Researcher: Which surface does the binder cover? The target is the hydrogenase maturation factor HypA from Methanobrevibacter: MHSSTVVQSILNVALETAEEYDANKVTEINVEIGKLNWITTDKLKYIFSVLSKDTLAENAELIVNEADAKIKCYNCNYIGLIDNINKEIIPMVLCPKCGSHRVNVLKGYDLNIGNITIEK
The starting minibinder is: KEKIDLKFRSEKIKEYDEIQKKVQDLMSRVLESDLKEEEKKKIKEEKKKYPDNPKEFFEKFKKYVEN

In silico complex, binder last:
């Protein structure tokens, strides 16, 4: 499954909602994306700009809020947030306390659509 | 202008989120395994070739976590 399929799904939700409300235009879409998600904010915005062309959501502002990630480490039993994740260098999530890769990611991947703004 | 609150996730978004967790588990098991360090490094480099498709990476390399 390619990341563009995910962005297409966001666009489809926005367009279907706009049609339900008889809107002429979508002006804003608010999404929340976990910091560990493979899709970066820049990539999400870029793909959205391409897919939304010639739709009711063309030129809509995609507002992206990054949600914190939380893990449980099975090596040292740490439970907590992780920060300063460099997804381009590190191929996996590590425990911030002990460096172990034996972690369960409790949150930090999910992408959620919060709201859209329409014009009638 | 009107703001419309949405509180759901599409099935495709859920699937994508879940496969990313499976890739994390796969990488953890590879690193814990008896594989030579050279082979572990090769798998890490191969992952970089799939920046946009975690499912394809998982399907190609899941053999390293199957018996």
């Amino acid at each position: 499954m390619h990341s563009s399929t995910v962005v297409q799904s966001i666009l489809n939700v926005a367009l279907e909602t706009a049609e339900e409300y008889d809107a002429n235009k979508v002006t804003e879409i608010n999404v929340e994306i976990g910091k560990l998600n493979w899709i970066t904010t820049d990539k999400l915005k870029y793909i959205f700009s391409v897919l939304s062309k010639d739709t009711l959501a063309e030129n809509a502002e995609l507002i992206v809020n990054e949600a914190d990630a939380k893990i449980k480490c099975y090596n040292c039993n740490y439970i907590g947030l992780i920060d300063n994740i460099n997804k381009e260098i590190i191929p996996m999530v590590l425990c911030p306390k002990c460096g172990s890769h034996r972690v369960n990611v409790l949150k930090g991947y999910d992408l959620n659509i919060g709201n859209i703004t329409i014009e009638k | 202008k009107e703001k419309i609150d949405l509180k759901f996730r599409s099935e495709k978004i859920k699937e994508y989120d879940e496969i990313q967790k499976k890739v994390q588990d796969l990488m953890s098991r590879v690193l814990e395994s008896d594989l030579k360090e050279e082979e572990k490094k090769k798998i890490k480099e191969e992952k970089k070739k799939y920046p946009d498709n975690p499912k394809e990476f998982f399907e190609k390399f899941k053999k390293y976590v199957e018996n």

Modeller: It covers the target's N-terminal helix, an exposed strand edge near the C-terminus, and the loops around target W38, M92 and Y109. Every structure and outcome here is a prediction, not a measurement.

Researcher: Do the binder mutations N53I and P54V improve complementarity with the target?

Modeller: No, predicted binding worsens sharply. In the parent sequence, binder N53 hydrogen-bonds to the target's M1 backbone, and P54, in the third helix, rests on target W38. Isoleucine cannot make that side-chain bond, and valine lacks proline's rigidity. The variant cannot be placed reliably, so the cause stays uncertain.

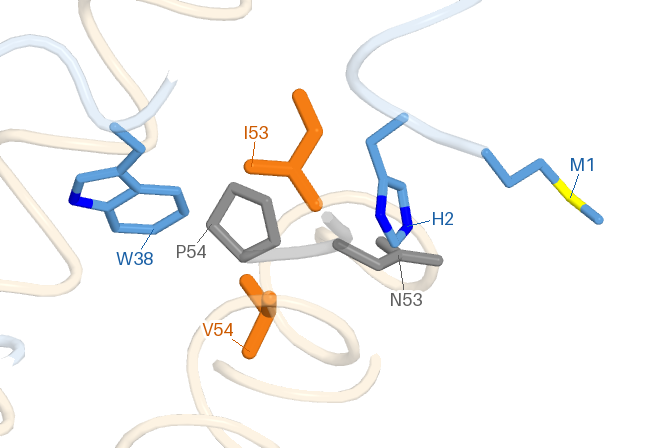
N53I and P54V near target M1, H2 and W38, with old side chains gray, new ones orange and target residues blue. Here and below, any dashes link polar atoms that lie close in one sampled model; the text counts only contacts that most of the models share.

Researcher: Are F8W, E15A and L31Q deleterious to binding?

Modeller: Yes, they are predicted to be. Binder position 8, in a loop, loses target V13, and position 15, in the first helix, loses target M1. Further along that helix, glutamine keeps target H101 but gives up M92, plausibly because a polar amide suits methionine less than leucine does.

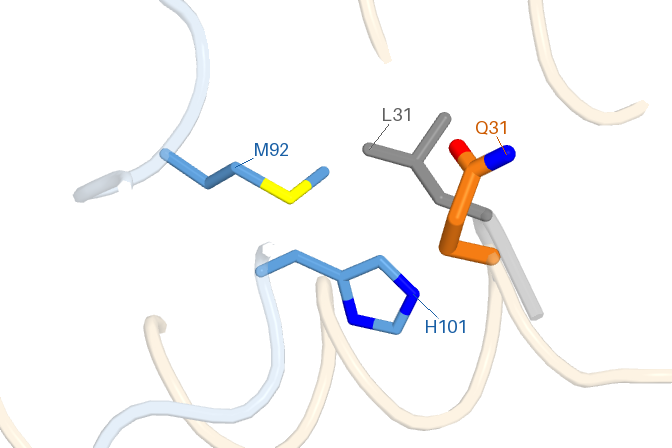
L31Q beside target M92 and H101.

Researcher: Where does the variant with K12E and Y16W stand relative to the parent sequence?

Modeller: Ahead in predicted binding, so it becomes the parent sequence. Both sit in the binder's first helix. Tryptophan keeps tyrosine's contacts with target M1, S3, V6 and I39, reaches W38 and hydrogen-bonds to N37. Glutamate keeps target M1 but loses T5. The larger ring may fill this site better, though the mutations share the credit.

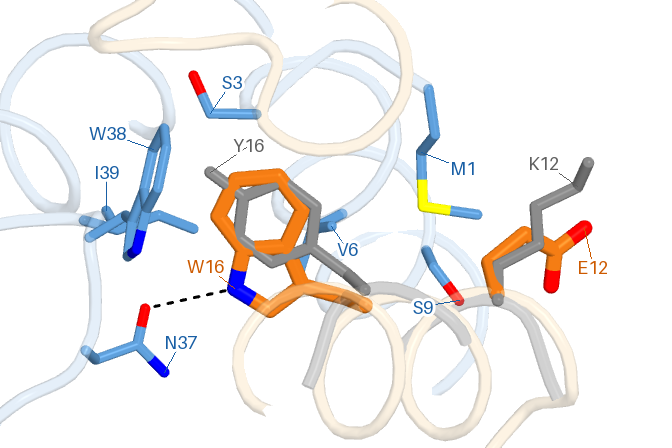
Y16W and K12E among target M1, S3, V6, N37, W38 and I39.

Researcher: Is the variant with K1Q, E2I and W16M an improvement or a regression?

Modeller: Neither; predicted binding is on par, and the parent sequence stays. Glutamine adds a hydrogen bond to target E119, while isoleucine trades a salt bridge with target K120 for packing. Methionine retains only target I39 from tryptophan's site. The contacts don't explain why that loss costs nothing overall.

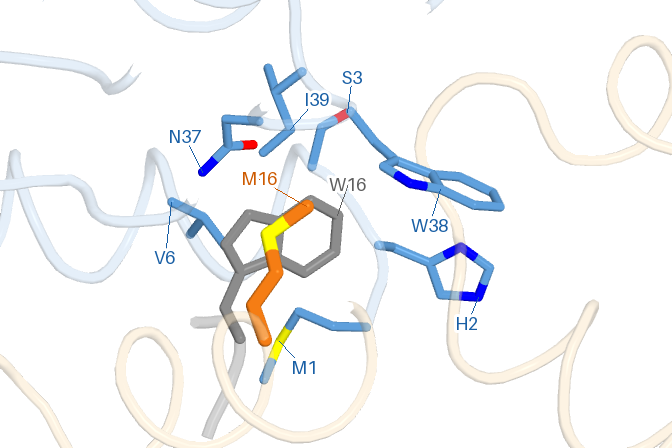
W16M near target M1, V6, N37, W38 and I39.

Researcher: Do E12D, E15K and D52K improve the fit?

Modeller: No, modelled binding is far worse. Binder positions 12 and 15 still touch target M1, and the new aspartate bonds to target S9. In the binder's loop, however, D52 has a hydrogen bond to target S3 and a salt bridge to K43. Lysine loses both and sets positive charge against positive charge, the likeliest problem.

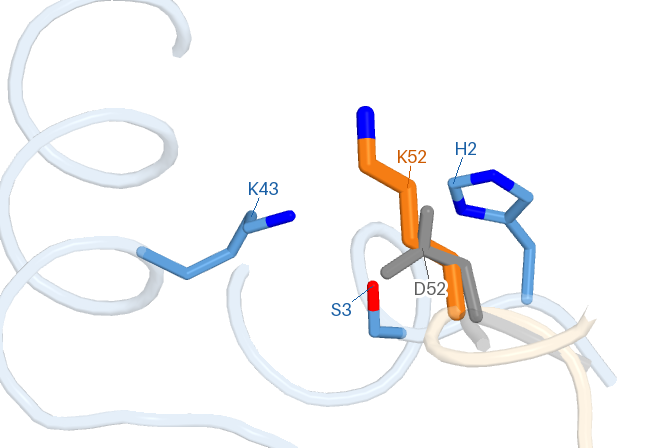
D52K beside target H2, S3 and K43.

Researcher: Are F8L, E12K and K55Y harmful?

Modeller: Yes, by prediction. Leucine loses target V13, the restored lysine regains target T5, and tyrosine in the binder's third helix firms up a marginal contact with target M1. With such gains, the contacts offer no clear explanation.

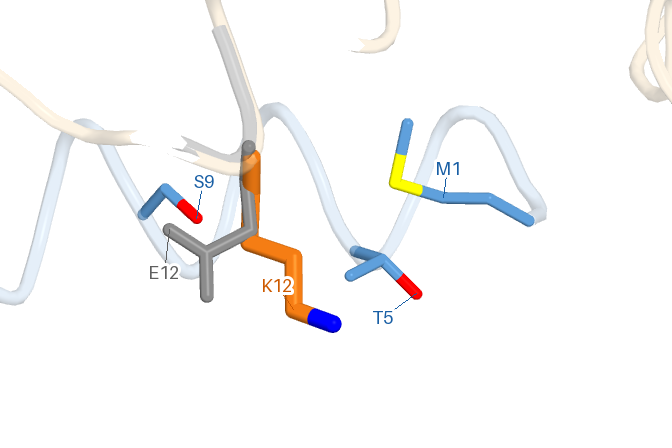
E12K near target M1, T5 and S9.

Researcher: Where do E15M, Q20R and K55A leave the design?

Modeller: Far behind the parent sequence in predicted binding. Binder positions 15 and 55 lose touch with target M1. Binder Q20, midway along the first helix, hydrogen-bonds to the backbones of target W38 and Y109; arginine gives up both, and the N37 contact, to reach the target's I89 backbone. It may be too long for this site.

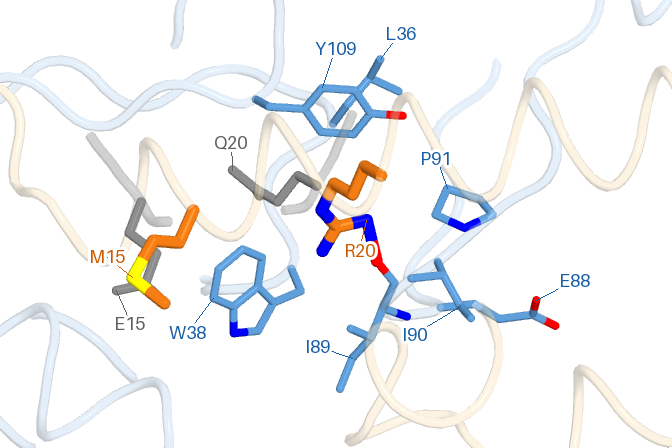
Q20R and E15M, with target W38, I89 and Y109.

Researcher: Are I13Y and D52Q a step forward or back?

Modeller: A large predicted step back, with no trustworthy placement on the target. Binder I13 lies against target L111, where tyrosine may be too bulky. Glutamine removes the charge that pairs binder D52 with target K43. Either could be responsible.

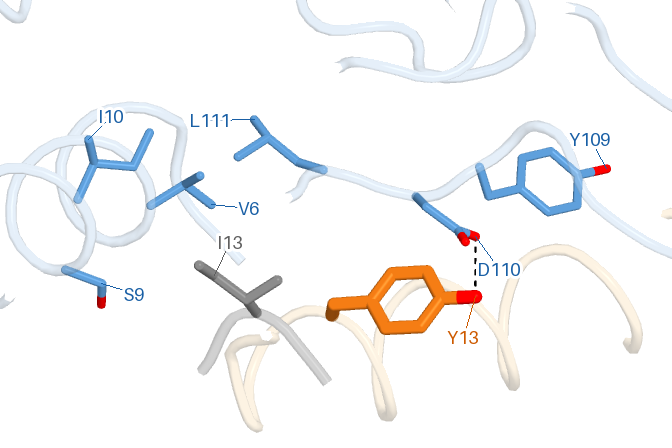
I13Y near target V6, S9, I10 and L111.

Researcher: Do L6I, S28T and P51W improve complementarity?

Modeller: No, computed binding is essentially unchanged. Isoleucine shifts from target T17 to V13, I113 and N115, keeping its backbone bond to G114. Threonine preserves serine's bond to the target's H101 backbone. Tryptophan reaches target K43 and I90 from a loop where proline only grazes W38. The extra contact brings no net gain.

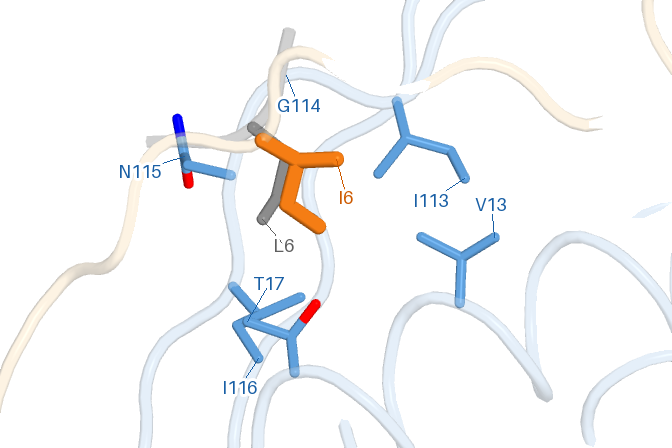
L6I among target V13, T17, I113, G114 and N115.

Researcher: Are Q24S and L31R deleterious?

Modeller: Yes, predicted binding suffers. Binder Q24 touches target M92 and V93 and bonds to the V93 backbone; the shorter serine bonds to target Y109 instead. Arginine loses leucine's contacts with target M92 and H101. The first helix's looser hold on those loops probably matters.

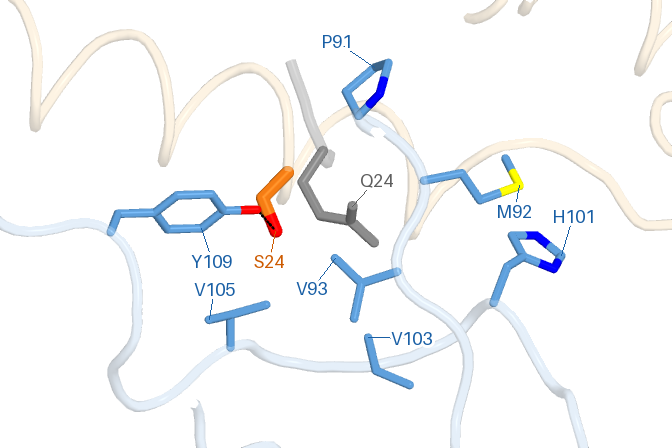
Q24S near target M92, V93 and Y109.

Researcher: Where does the variant with E12A, Q20N and V23I stand?

Modeller: Behind the parent sequence, as modelled. Alanine only brushes the target's N-terminus, and isoleucine meets target W38 as valine does. Asparagine keeps the bond to the W38 backbone but loses target Y109, suggesting it is too short to span both.

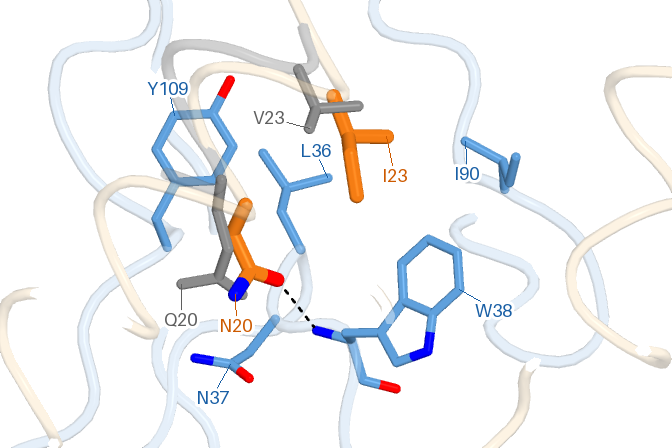
Q20N and V23I beside target N37, W38 and Y109.

Researcher: Is the variant with K1N, E2Y and F8G an improvement or a regression?

Modeller: A predicted improvement, and it becomes the parent sequence. Asparagine keeps target T117 but loses E119. Tyrosine preserves the binder strand's backbone bond to target I118 and lies against I118 and K120, giving up the salt bridge. Glycine loses target V13, so that contact looks dispensable. Aromatic packing or a more flexible loop might help, but the contacts don't settle it.

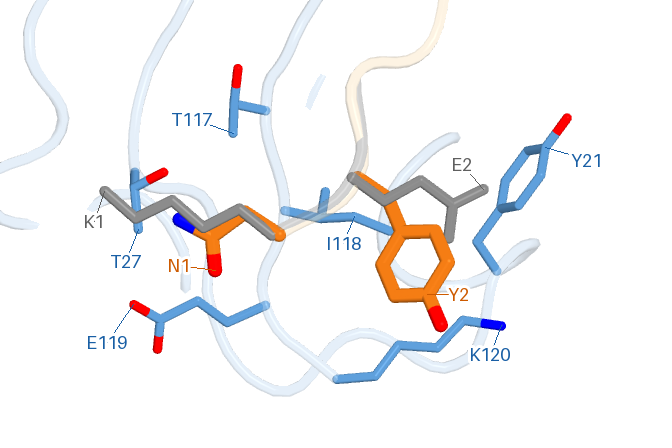
E2Y and K1N beside target T117, I118, E119 and K120.

Researcher: Do I4L and K48D improve the interface?

Modeller: No, expected binding worsens. Leucine keeps isoleucine's contacts with target T17, Y21 and I118 and adds packing against I116. Aspartate, in the binder's second helix, newly touches target I89. Elsewhere, binder Q20 and Q24 lose bonds to the target's backbone. Leucine's weaker preference for strands could also contribute.

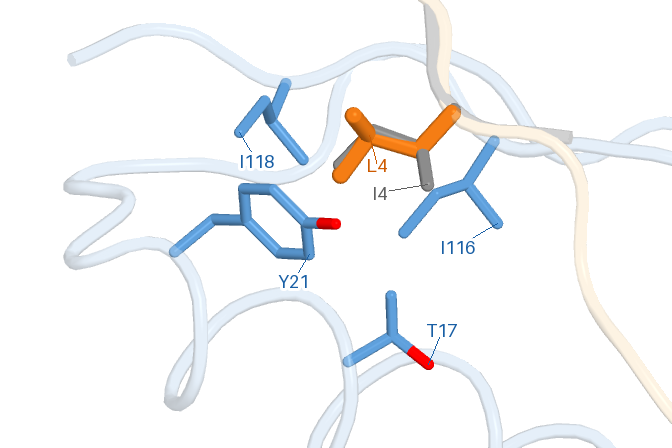
I4L among target T17, Y21, I116 and I118.

Researcher: Are I4V and K21R detrimental?

Modeller: No, they are predicted to be neutral, and the parent sequence stays. Valine, branched near the backbone like isoleucine, keeps the same contacts. Arginine stays against target Y109 and adds a bond to the V105 backbone, while binder D17 loses its contacts with target D110 and L111.

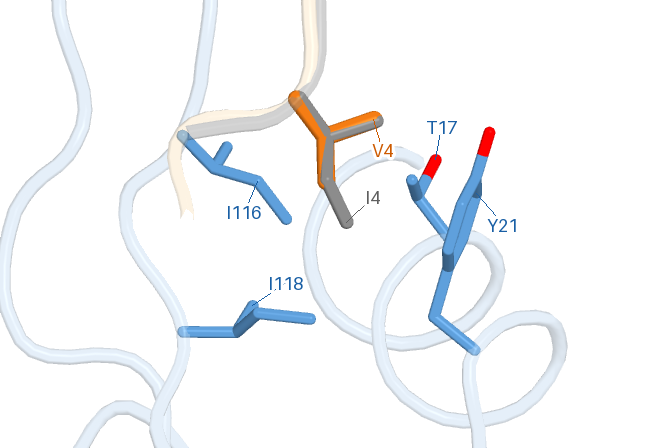
I4V among target T17, Y21, I116 and I118.

Researcher: How does the variant with D17A, L31Y and K47Q compare?

Modeller: Level with the parent sequence in predicted binding, so it is not kept. Alanine removes a negative charge near target D110 and touches Y109, but loses the bond to the L111 backbone, effects that may cancel. Tyrosine keeps target H101 without M92. Glutamine keeps target W38 and trades a bond to the P91 backbone for contact with I90.

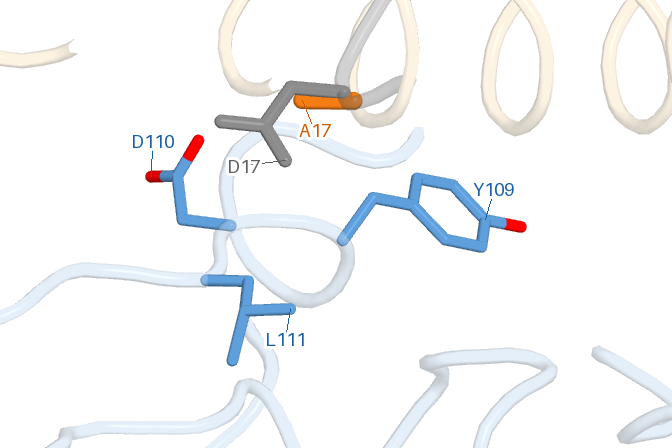
D17A beside target Y109, D110 and L111.

Researcher: Are W16F, D17R and Q20F a gain or a loss?

Modeller: A large predicted loss. Arginine forms a salt bridge with target D110, but binder R9 loses its own. Phenylalanine at binder position 16 touches only target H2 and V6, and at position 20 it cannot make glutamine's hydrogen bonds. Losing these polar anchors together probably outweighs the new charge pair.

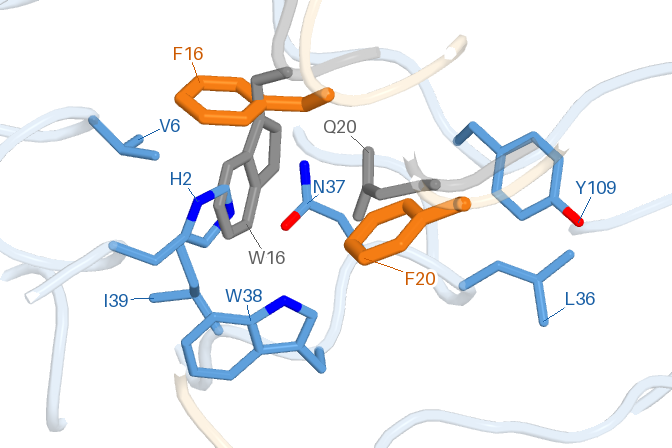
W16F and Q20F near target H2, V6, N37, W38 and Y109.

Researcher: Do L31Y, K47Q and K48D improve complementarity?

Modeller: Yes, predicted binding improves, and the variant is kept. Tyrosine now touches both target M92 and H101. Glutamine meets target W38 and I90, aspartate reaches I89, and binder K44 gains a bond to the I90 backbone. The second helix seems to sit better against this loop. Each mutation also appears in a variant that fails to advance, so context evidently matters.

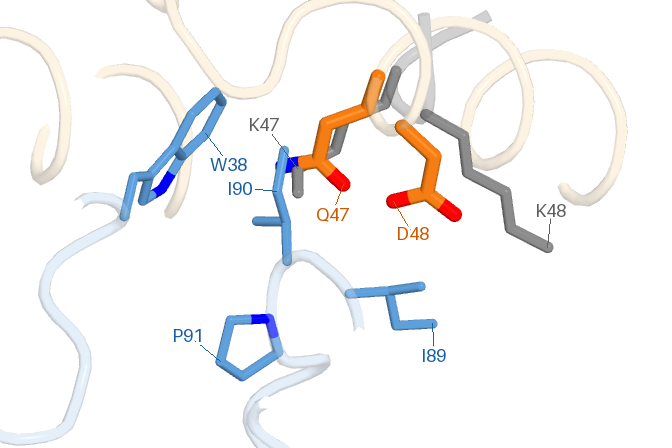
K47Q and K48D beside target W38, I89, I90 and P91.

Researcher: Which design is best overall?

Modeller: That last variant, predicted to bind far better than the start, with a confidently modelled interface. It carries K1N, E2Y, F8G, K12E, Y16W, L31Y, K47Q and K48D: NYKIDLKGRSEEIKEWDEIQKKVQDLMSRVYESDLKEEEKKKIKEEQDKYPDNPKEFFEKFKKYVEN

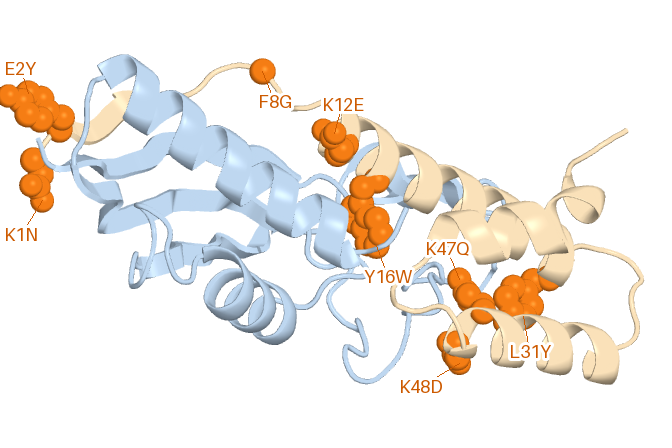
The final complex, with the target pale blue, the binder pale orange and side chains that differ from the start as orange spheres.

Researcher: What does this target want from a binder?

Modeller: The predictions favor backbone pairing from binder positions 2, 4 and 6 to target I118, I116 and G114, with isoleucine or valine at 4. In the first helix they favor isoleucine at 13 against target L111, tryptophan at 16 near the target's N-terminus, and glutamine at 20 and 24, sized to hydrogen-bond into the target's loops. Leucine or tyrosine at binder position 31 suits target M92 and H101, while Q47 and D48 accompany a better fit at target I89 and I90. Binder D52 supplies negative charge for target K43, with N53 and P54 best left intact.

They disfavor lysine or glutamine at binder position 52, arginine, asparagine or phenylalanine at 20, and glutamine or arginine at 31. Since every variant combines mutations, each of these preferences is an inference.